# Designing a minibinder for DNA polymerase III subunit chi

The target is DNA polymerase III subunit chi from Moraxellaceae, or possibly one domain of it: MSAVNFYVLNDVQASHELFACRLCQRALQEGLPLFVWCESAEALERFDQLLWDFQASSFIPHDIDDARAPICLGLNIPDDFLQATPQKVGCLNLSGHAVTSAEALSRFDRVIEIIAANEAAKAAGRERFKAYKQQGITPITHQIK

The starting minibinder is: SKWEKLLELVEELQKRYSKLVEVIINEDRVIIQIGRNFLFVRFKDGKFRFGIAIIDEEDKEIVKEIFEELKEELR

This is the structural model for those sequences.
């Protein structure tokens, strides 16, 4: 059963993509592999570069469309990533679309949502929150200052 | 070349650790899977950079040993 967590950014100066990098780092520290569901090829390329450059002397280990990588970026949720191992796995949702298929929700132990500090992002976030509620999931919301 | 040195080192590691270590070689990086853990080695601008993901505490010490060996050999 998926646990859905919304991280609501309240600082208009905060980069949700840099916050997403921090979440990837935290997930690896907790032993939770992530599929990062990206909105577009442009957004995917930008996030890939951020993960490479996130730290001065190292980088967040990841790959694109390779479900064997501990952080896997893609435009479409892969069937293979969801089949992988007895370990827990998560989805970091940067796509703008809710993770709404019953199969995807049953395969991810955690779904991570980020809401940028603007009205369009908040409105879209309310729609995704509603979609999870309709699937019988009550998301947990975290306000980030 | 430095890249060729890396490839020789990972071939030796794969022989030494047999089925525990799997290696994926891409154009500018090598992904070393050690059990359920990962060591990424990227070569860019004449320098090696390393990324470690510890997914499972099993074999964590082997990951550290391999990381230190590669750092020393590729220095």
């Amino acid at each position: 059963m998926s646990a859905v967590n919304f991280y609501v950014l309240n600082d208009v100066q905060a980069s949700h993509e840099l916050f997403a990098c921090r979440l990837c780092q935290r997930a690896l520290q907790e032993g939770l592999p992530l599929f990062v569901w990206c909105e577009s090829a442009e957004a995917l390329e930008r996030f890939d570069q951020l993960l490479w450059d996130f730290q001065a002397s190292s980088f967040i280990p990841h790959d694109i469309d390779d479900a064997r990588a501990p952080i896997c970026l893609g435009l479409n949720i892969p069937d293979d990533f969801l089949q992988a191992t007895p370990q827990k796995v998560g989805c970091l949702n940067l796509s703008g679309h809710a993770v709404t298929s019953a199969e995807a929700l049953s395969r991810f132990d955690r779904v991570i949502e980020i809401i940028a500090a603007n009205e369009a992002a908040k409105a879209a976030g309310r729609e995704r929150f509603k979609a999870y509620k309709q699937q019988g999931i009550t998301p947990i919301t975290h306000q980030i200052k | 070349s430095k890249w060729e040195k890396l490839l020789e080192l990972v071939e030796e590691l794969q022989k030494r650790y047999s089925k525990l270590v799997e290696v994926i070689i891409n154009e500018d990086r090598v992904i070393i899977q050690i059990g359920r853990n990962f060591l990424f080695v990227r070569f860019k601008d004449g320098k090696f950079r390393f990324g470690i993901a510890i997914i499972d505490e099993e074999d964590k010490e082997i990951v550290k040993e391999i990381f230190e060996e590669l750092k020393e050999e590729l220095r």

Every structure and binding outcome here is a computational prediction, and none has been measured.

## The binder's sheet

What is the predicted verdict on swapping two binder arginines, R29F in strand 2 and R42I in strand 3? Unfavorable: binding is expected to be weaker than for the reference, meaning the best design so far, here the starting one. The swaps trade positive charges for hydrophobic side chains. Neither design has a reliable placement on the target, so no contact explains the decline.

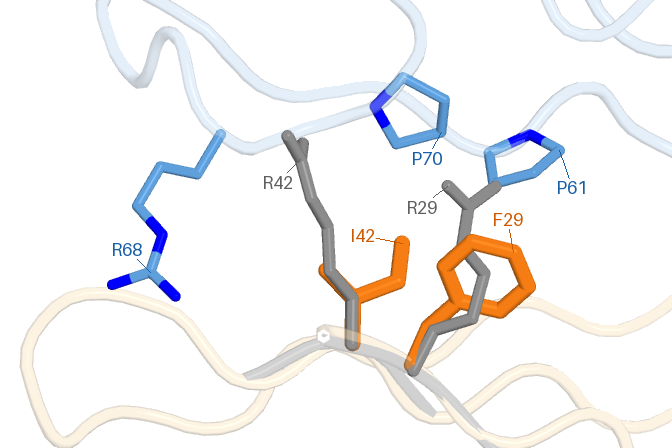
Binder swaps R29F and R42I near target P61, R68 and P70, with the old binder laid onto the new pose, old side chains in gray, new ones in orange and target residues in blue. These views use one predicted model apiece and draw its polar contacts as dashes; a bond that most other predictions lack is treated as absent in the text.

True or false: the mutant with R29Q and R42S is predicted to bind less tightly than the reference. True. Glutamine and serine keep these strand positions polar, yet the outcome is again worse and the pose still uncertain. Both mutants remove the same positive charges, which may matter, though paired swaps cannot tell us at which position.

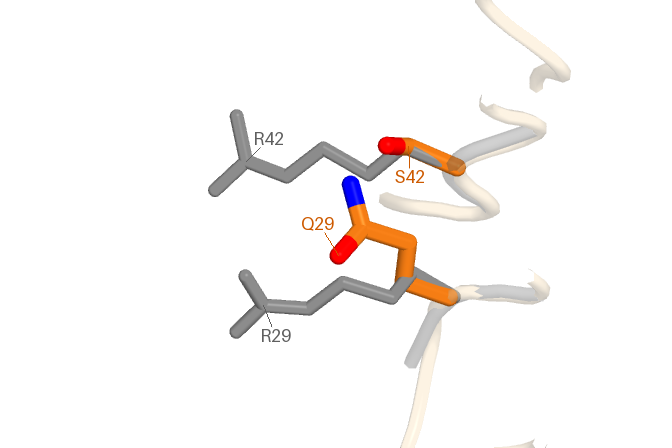
Binder swaps R29Q and R42S, with the old binder laid onto the new pose and no target residue close enough to draw.

Compared with the reference, does F40I in strand 3, together with A53I in strand 4, improve predicted binding? No, it declines. Isoleucine generally suits a strand, and here it replaces both a larger aromatic ring and a small methyl group. Redistributing hydrophobic bulk this way yields no trustworthy complex, and we cannot divide the loss between the swaps.

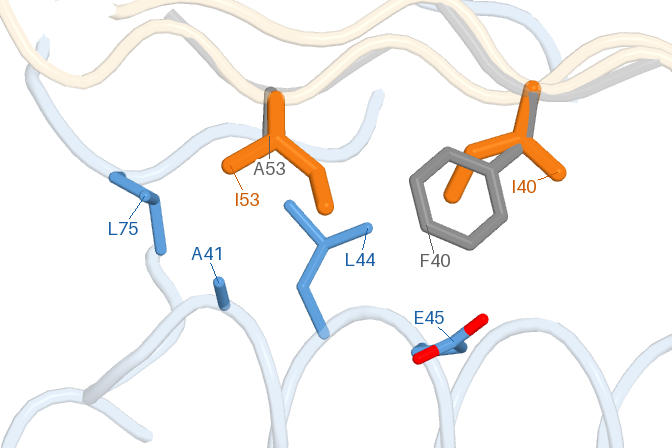
Binder swaps F40I and A53I near target A41, L44, E45 and L75, with the old binder laid onto the new pose.

What is the verdict on R42N in strand 3, combined with I55F in a loop? Unfavorable, with weaker computed binding. Asparagine is shorter than arginine and uncharged, while phenylalanine adds a broad ring to the loop. The binder's position remains unresolved, so either swap could be responsible.

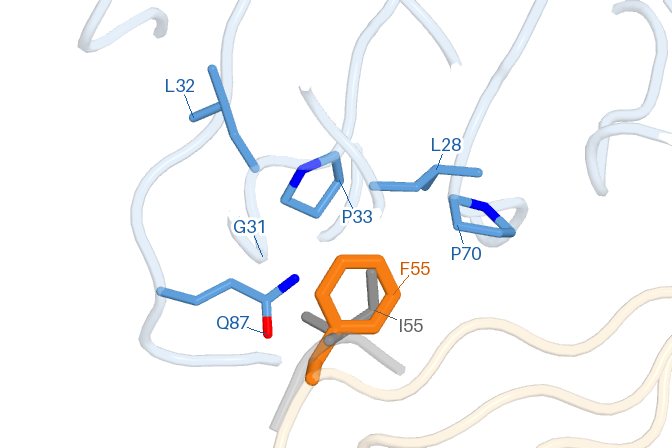
Binder swap I55F near target L28, G31, L32, P33, P70 and Q87.

True or false: putting R42F in strand 3 and G51F in strand 4 lowers predicted affinity. True, it falls below that of the reference. Aromatic rings can bury a lot of surface, but only where the partner has room for them. These rings bring no dependable docking, and we cannot say whether crowding or the lost charge is the trouble.

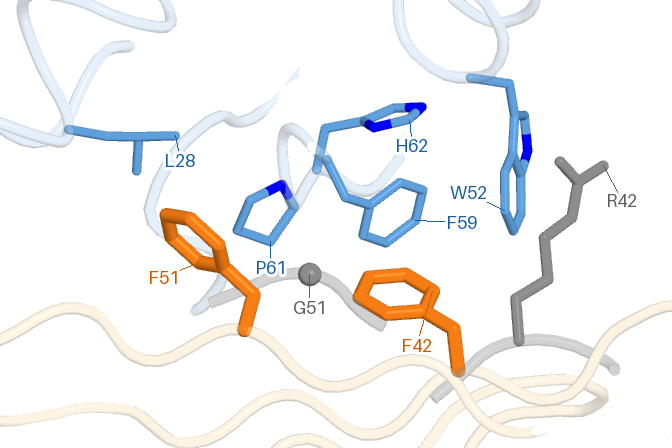
Binder swaps R42F and G51F near target L28, W52, F59, P61 and H62.

## Loops and neighboring strands

Does the loop swap D56A improve on the reference's modelled binding? No, the two are on a par. Removing this negative charge from the binder makes little difference, and the pose is as doubtful as before. The reference keeps its aspartate.

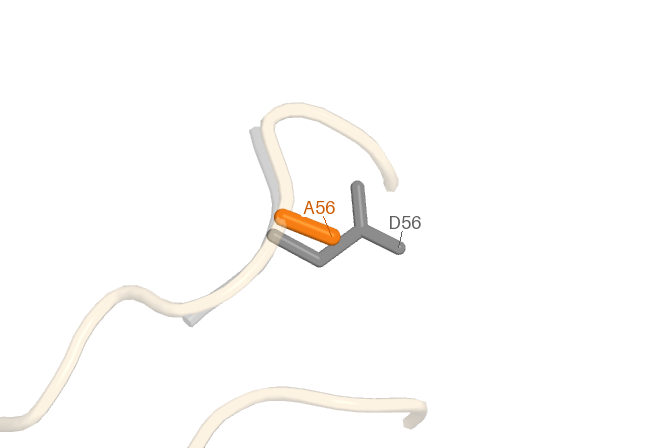
Binder swap D56A, with no target residue close enough to draw.

How do the predictions judge F40K in strand 3, paired with I54M in a loop? Unfavorably: binding is expected to weaken. Lysine puts a long, charged chain where a ring was, and methionine is a more flexible hydrophobic residue than isoleucine. With no credible pose before or after, the cause stays open.

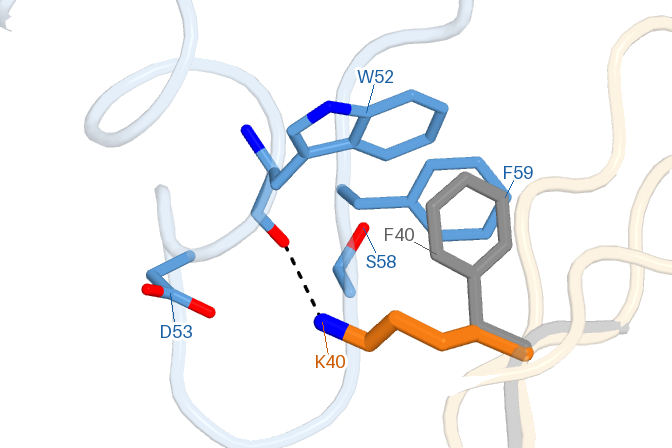
Binder swap F40K near target W52, D53, S58 and F59, with the old binder laid onto the new pose.

True or false: the R36I mutant is expected to hold the target less tightly than the reference. True. This loop position loses a charged hydrogen-bond donor and gains a branched hydrocarbon. Because the swap comes alone, we can say arginine is preferred to isoleucine here, although the uncertain placement reveals no partner for it.

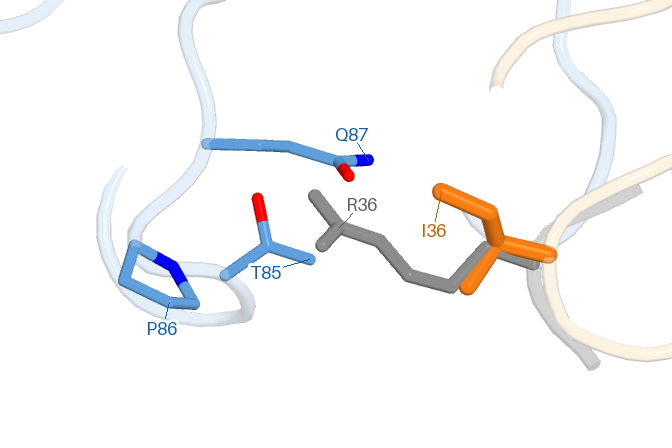
Binder swap R36I near target T85, P86 and Q87.

Is predicted binding any better with G51I in strand 4? No, it is worse. Isoleucine usually favors a strand more than glycine does, but it also needs space. Phenylalanine at this position was part of a losing mutant too, so perhaps bulk is unwelcome, though there are no reliable contacts to confirm it.

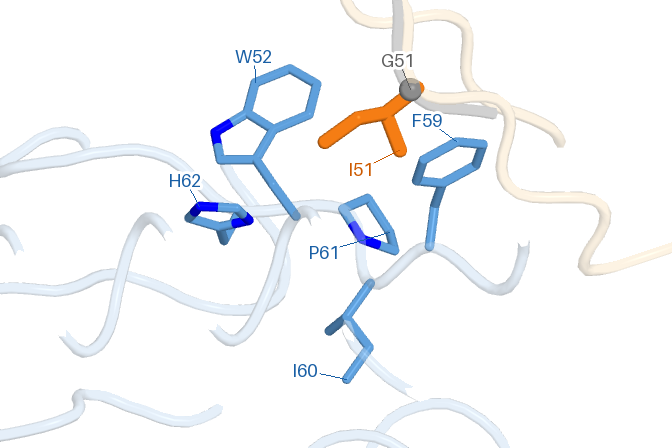
Binder swap G51I near target W52, F59, I60, P61 and H62, with the old binder laid onto the new pose.

What is the verdict on A53V, also in strand 4? Unfavorable: computed binding is weaker. Valine is only modestly larger than alanine, and the complex remains ill defined. Taken with the earlier mutant carrying A53I, this suggests that the position prefers a small side chain to a branched one.

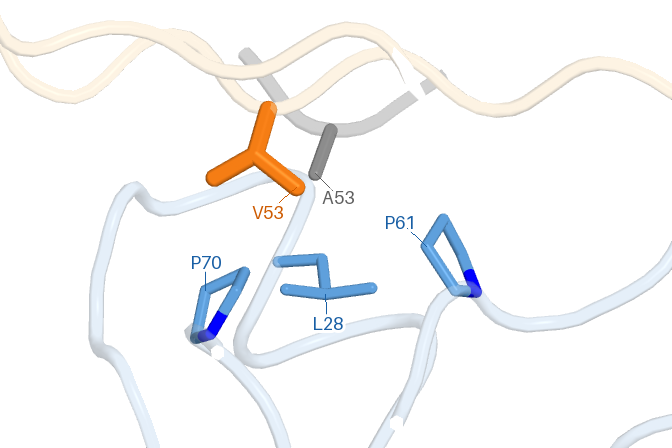
Binder swap A53V near target L28, P61 and P70.

True or false: F38Q, in strand 3, leaves the binder with lower predicted affinity than the reference. True. A polar amide replaces an aromatic ring, and the binder still finds no convincing seat on the target. The lost hydrophobic surface may have been useful, but that is an inference from chemistry alone.

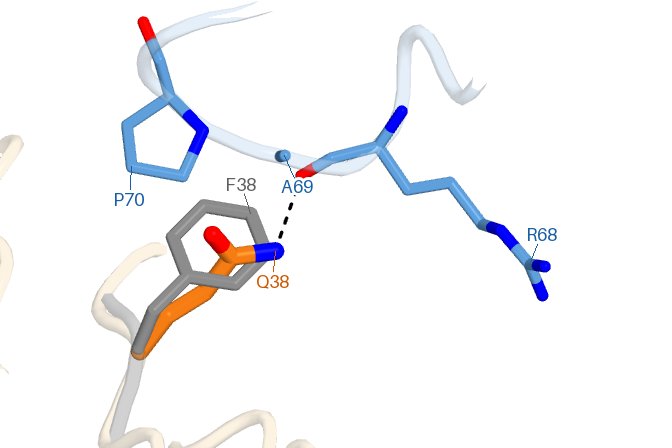
Binder swap F38Q near target R68, A69 and P70.

Do the loop swaps N26Y and R36S together improve modelled binding? No, it declines. One enlarges a polar residue into an aromatic one, and the other shortens an arginine and removes its charge. The result echoes R36I, but without a settled pose or a separate test we cannot clear the tyrosine.

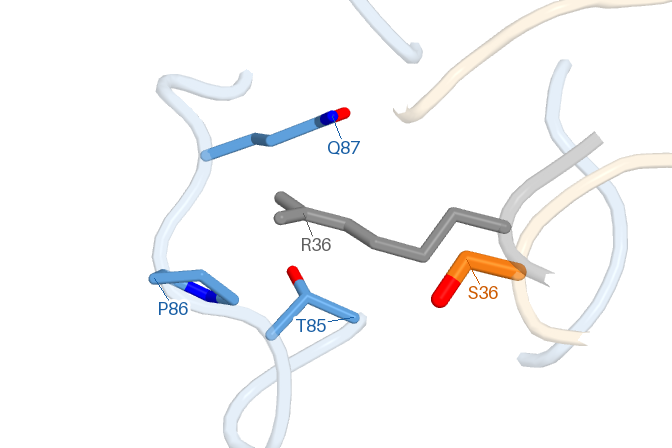
Binder swap R36S near target T85, P86 and Q87.

## Strand 3 and the loop at position 55

What do the predictions make of R42S on its own? It is unfavorable, with weaker binding expected. The docking is again uncertain, but this mutant isolates a swap we have seen only in company. Every mutant lacking the binder's R42 has fared worse, which suggests that its charge, its reach or both are useful.

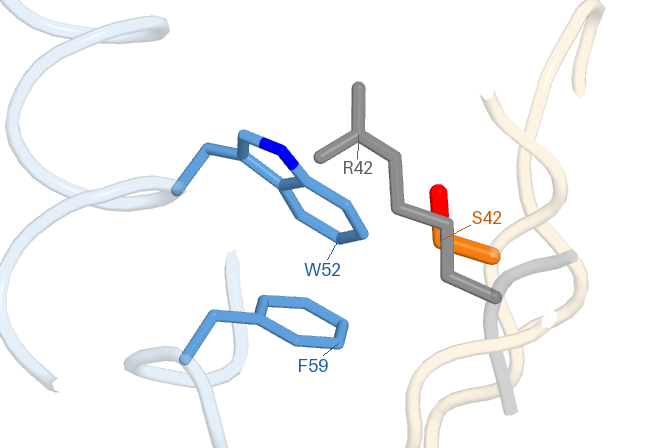
Binder swap R42S near target W52 and F59.

True or false: F40Q, in strand 3, is predicted to bind less tightly than the reference. False; it is predicted to bind far more tightly. With phenylalanine there was no reliable pose, and now there is one. The binder's Q40 lies against target W52 and F59 and makes a hydrogen bond to the backbone of target H62.

Why might glutamine suit this spot? Its methylene groups can rest against aromatic rings while its amide satisfies a backbone polar group. Phenylalanine and isoleucine cannot make that hydrogen bond, and lysine has a different reach and a full charge, although those last two were tested only alongside other swaps. F40Q is carried forward, and this mutant becomes the reference.

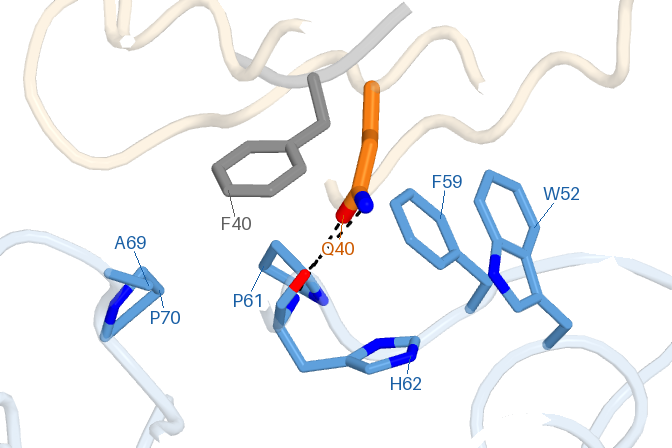
Binder swap F40Q near target W52, F59, P61, H62, A69 and P70.

Against this new reference, does the loop swap I55V improve predicted binding? No, it is about level. The binder's I55 touches target L28, and valine, one carbon smaller, keeps that hydrophobic contact. The extra carbon seems to add little, and the reference stays as it is, with I55.

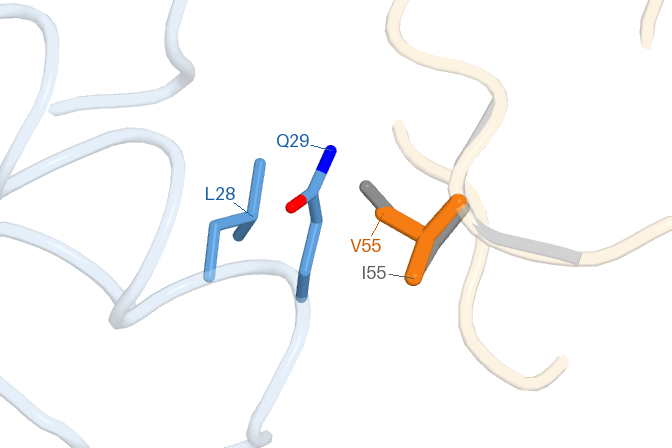
Binder swap I55V near target L28 and Q29.

## Around target H62 and D63

What is the verdict on N26S, in the loop after the binder's first strand? Favorable: computed binding is stronger. The binder's N26 hydrogen bonds to target D63 and D66 and also presses against D63. Serine keeps only the hydrogen bonding to D63, so locally something is lost.

The gains appear nearby. The backbone of binder I25 now hydrogen bonds to target R68, and binder R29 to the backbone of target H62. A smaller polar side chain plausibly lets this edge of the binder settle into a better fit, so it pays to look beyond the swapped residue. N26S joins F40Q in the reference.

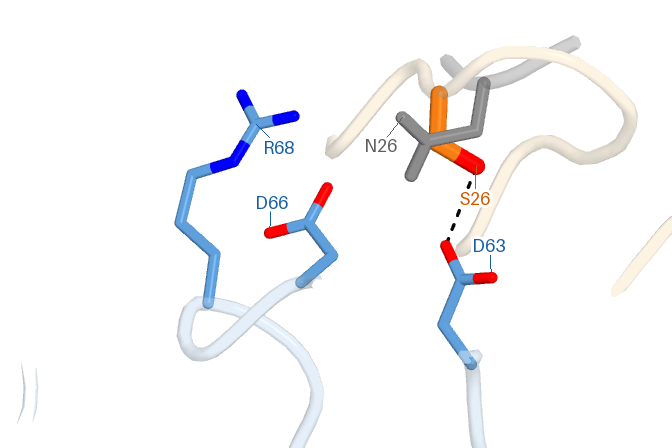
Binder swap N26S near target D63, D66 and R68.

True or false: combining Q40F in strand 3 with I55H in the loop weakens predicted binding relative to the reference. True, and by a large margin. In the reference, binder Q40 meets target W52, F59 and the H62 backbone, while binder I55 rests on target L28. The mutant loses its well-defined pose altogether.

Restoring phenylalanine undoes the swap that first gave a reliable pose, making it the likelier culprit. However, histidine also puts a polar ring where a hydrocarbon met leucine, and this mutant cannot separate the effects. Neither swap is kept.

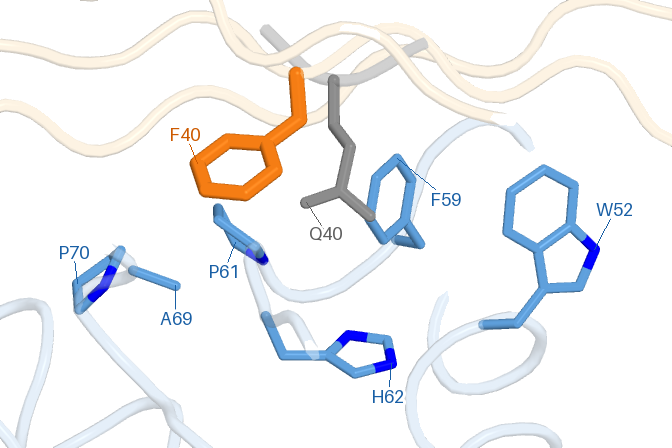
Binder swap Q40F near target W52, F59, P61, H62, A69 and P70.

Does R29T in strand 2, together with the loop swap I55V, improve on the reference's predicted binding? Yes, it improves. Binder R29 forms salt bridges with target D48 and D63, hydrogen bonds to the target's H62 backbone and lies against D63. Threonine retains only the packing against D63, while binder V55 contacts target L28 just as isoleucine does.

Meanwhile, binder R42 gains a salt bridge to target D48. Perhaps the shorter, strand-friendly threonine leaves that aspartate free for the neighboring arginine, an option missing from the earlier position 29 mutants, which also removed R42. Since I55V alone made little difference in an earlier reference, R29T is the likelier contributor, but it is never tested alone. Both swaps are kept.

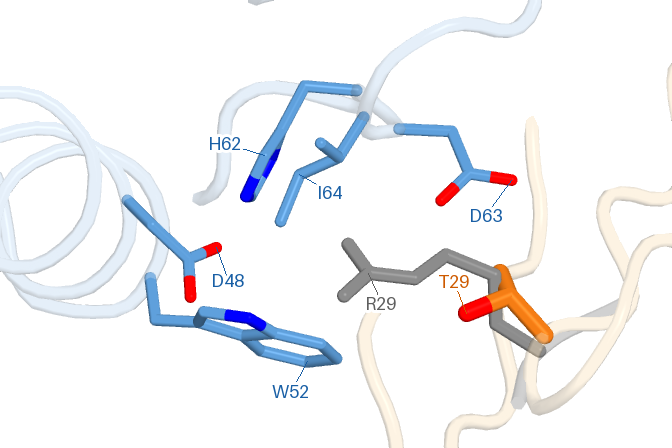
Binder swap R29T near target D48, W52, H62, D63 and I64.

## What this target wants from a binder

The best design overall carries N26S, R29T, F40Q and I55V. It has a confidently modelled interface and is predicted to bind far better than the starting design.

Its sequence is: SKWEKLLELVEELQKRYSKLVEVIISEDTVIIQIGRNFLQVRFKDGKFRFGIAIVDEEDKEIVKEIFEELKEELR

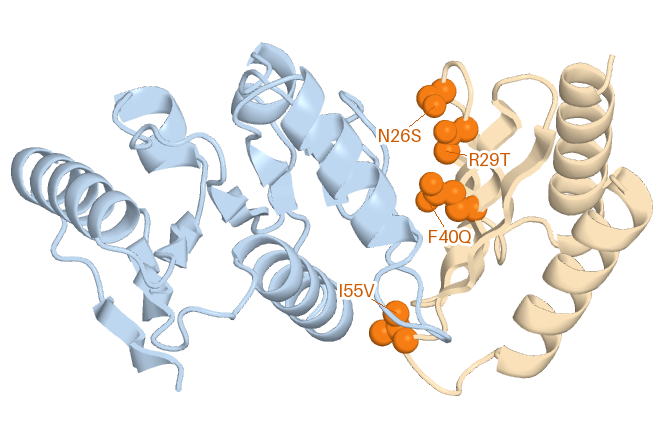
The whole final complex, with the target in pale blue, the binder in pale orange and side chains that differ from the start as orange spheres.

Above all, the predictions favor glutamine at binder position 40, where it can touch target W52 and F59 while hydrogen bonding to the H62 backbone. Beside it they favor hydrophobic residues of suitable size: binder F38 against target L28, P61 and P70, a small A53 against target F59 and P61, and valine or isoleucine at 55 against target L28. Binder I31 extends this packing to target A69.

Around the target's W52, the modelled interface relies on arginines. Binder R42 and R49 both lie against that ring, R42 pairing with target D48 and R49 with target D53, and R49 also hydrogen bonds to target Q49. Binder R36 adds a hydrogen bond to the backbone of target Q29.

Near target D63, the predictions favor small polar residues, serine at binder position 26 and probably threonine at 29, with binder I24 and the I25 backbone meeting target R68. Binder D28 sits close to the like charge of target D63, a possible weakness that remains untested.

The predictions argue against replacing the binder's R36 or R42, making position 38 polar, adding bulk at 51 or 53, or returning phenylalanine to 40. Most of those comparisons come from designs without a reliable pose, so they are weaker guides than the evidence for Q40 and S26.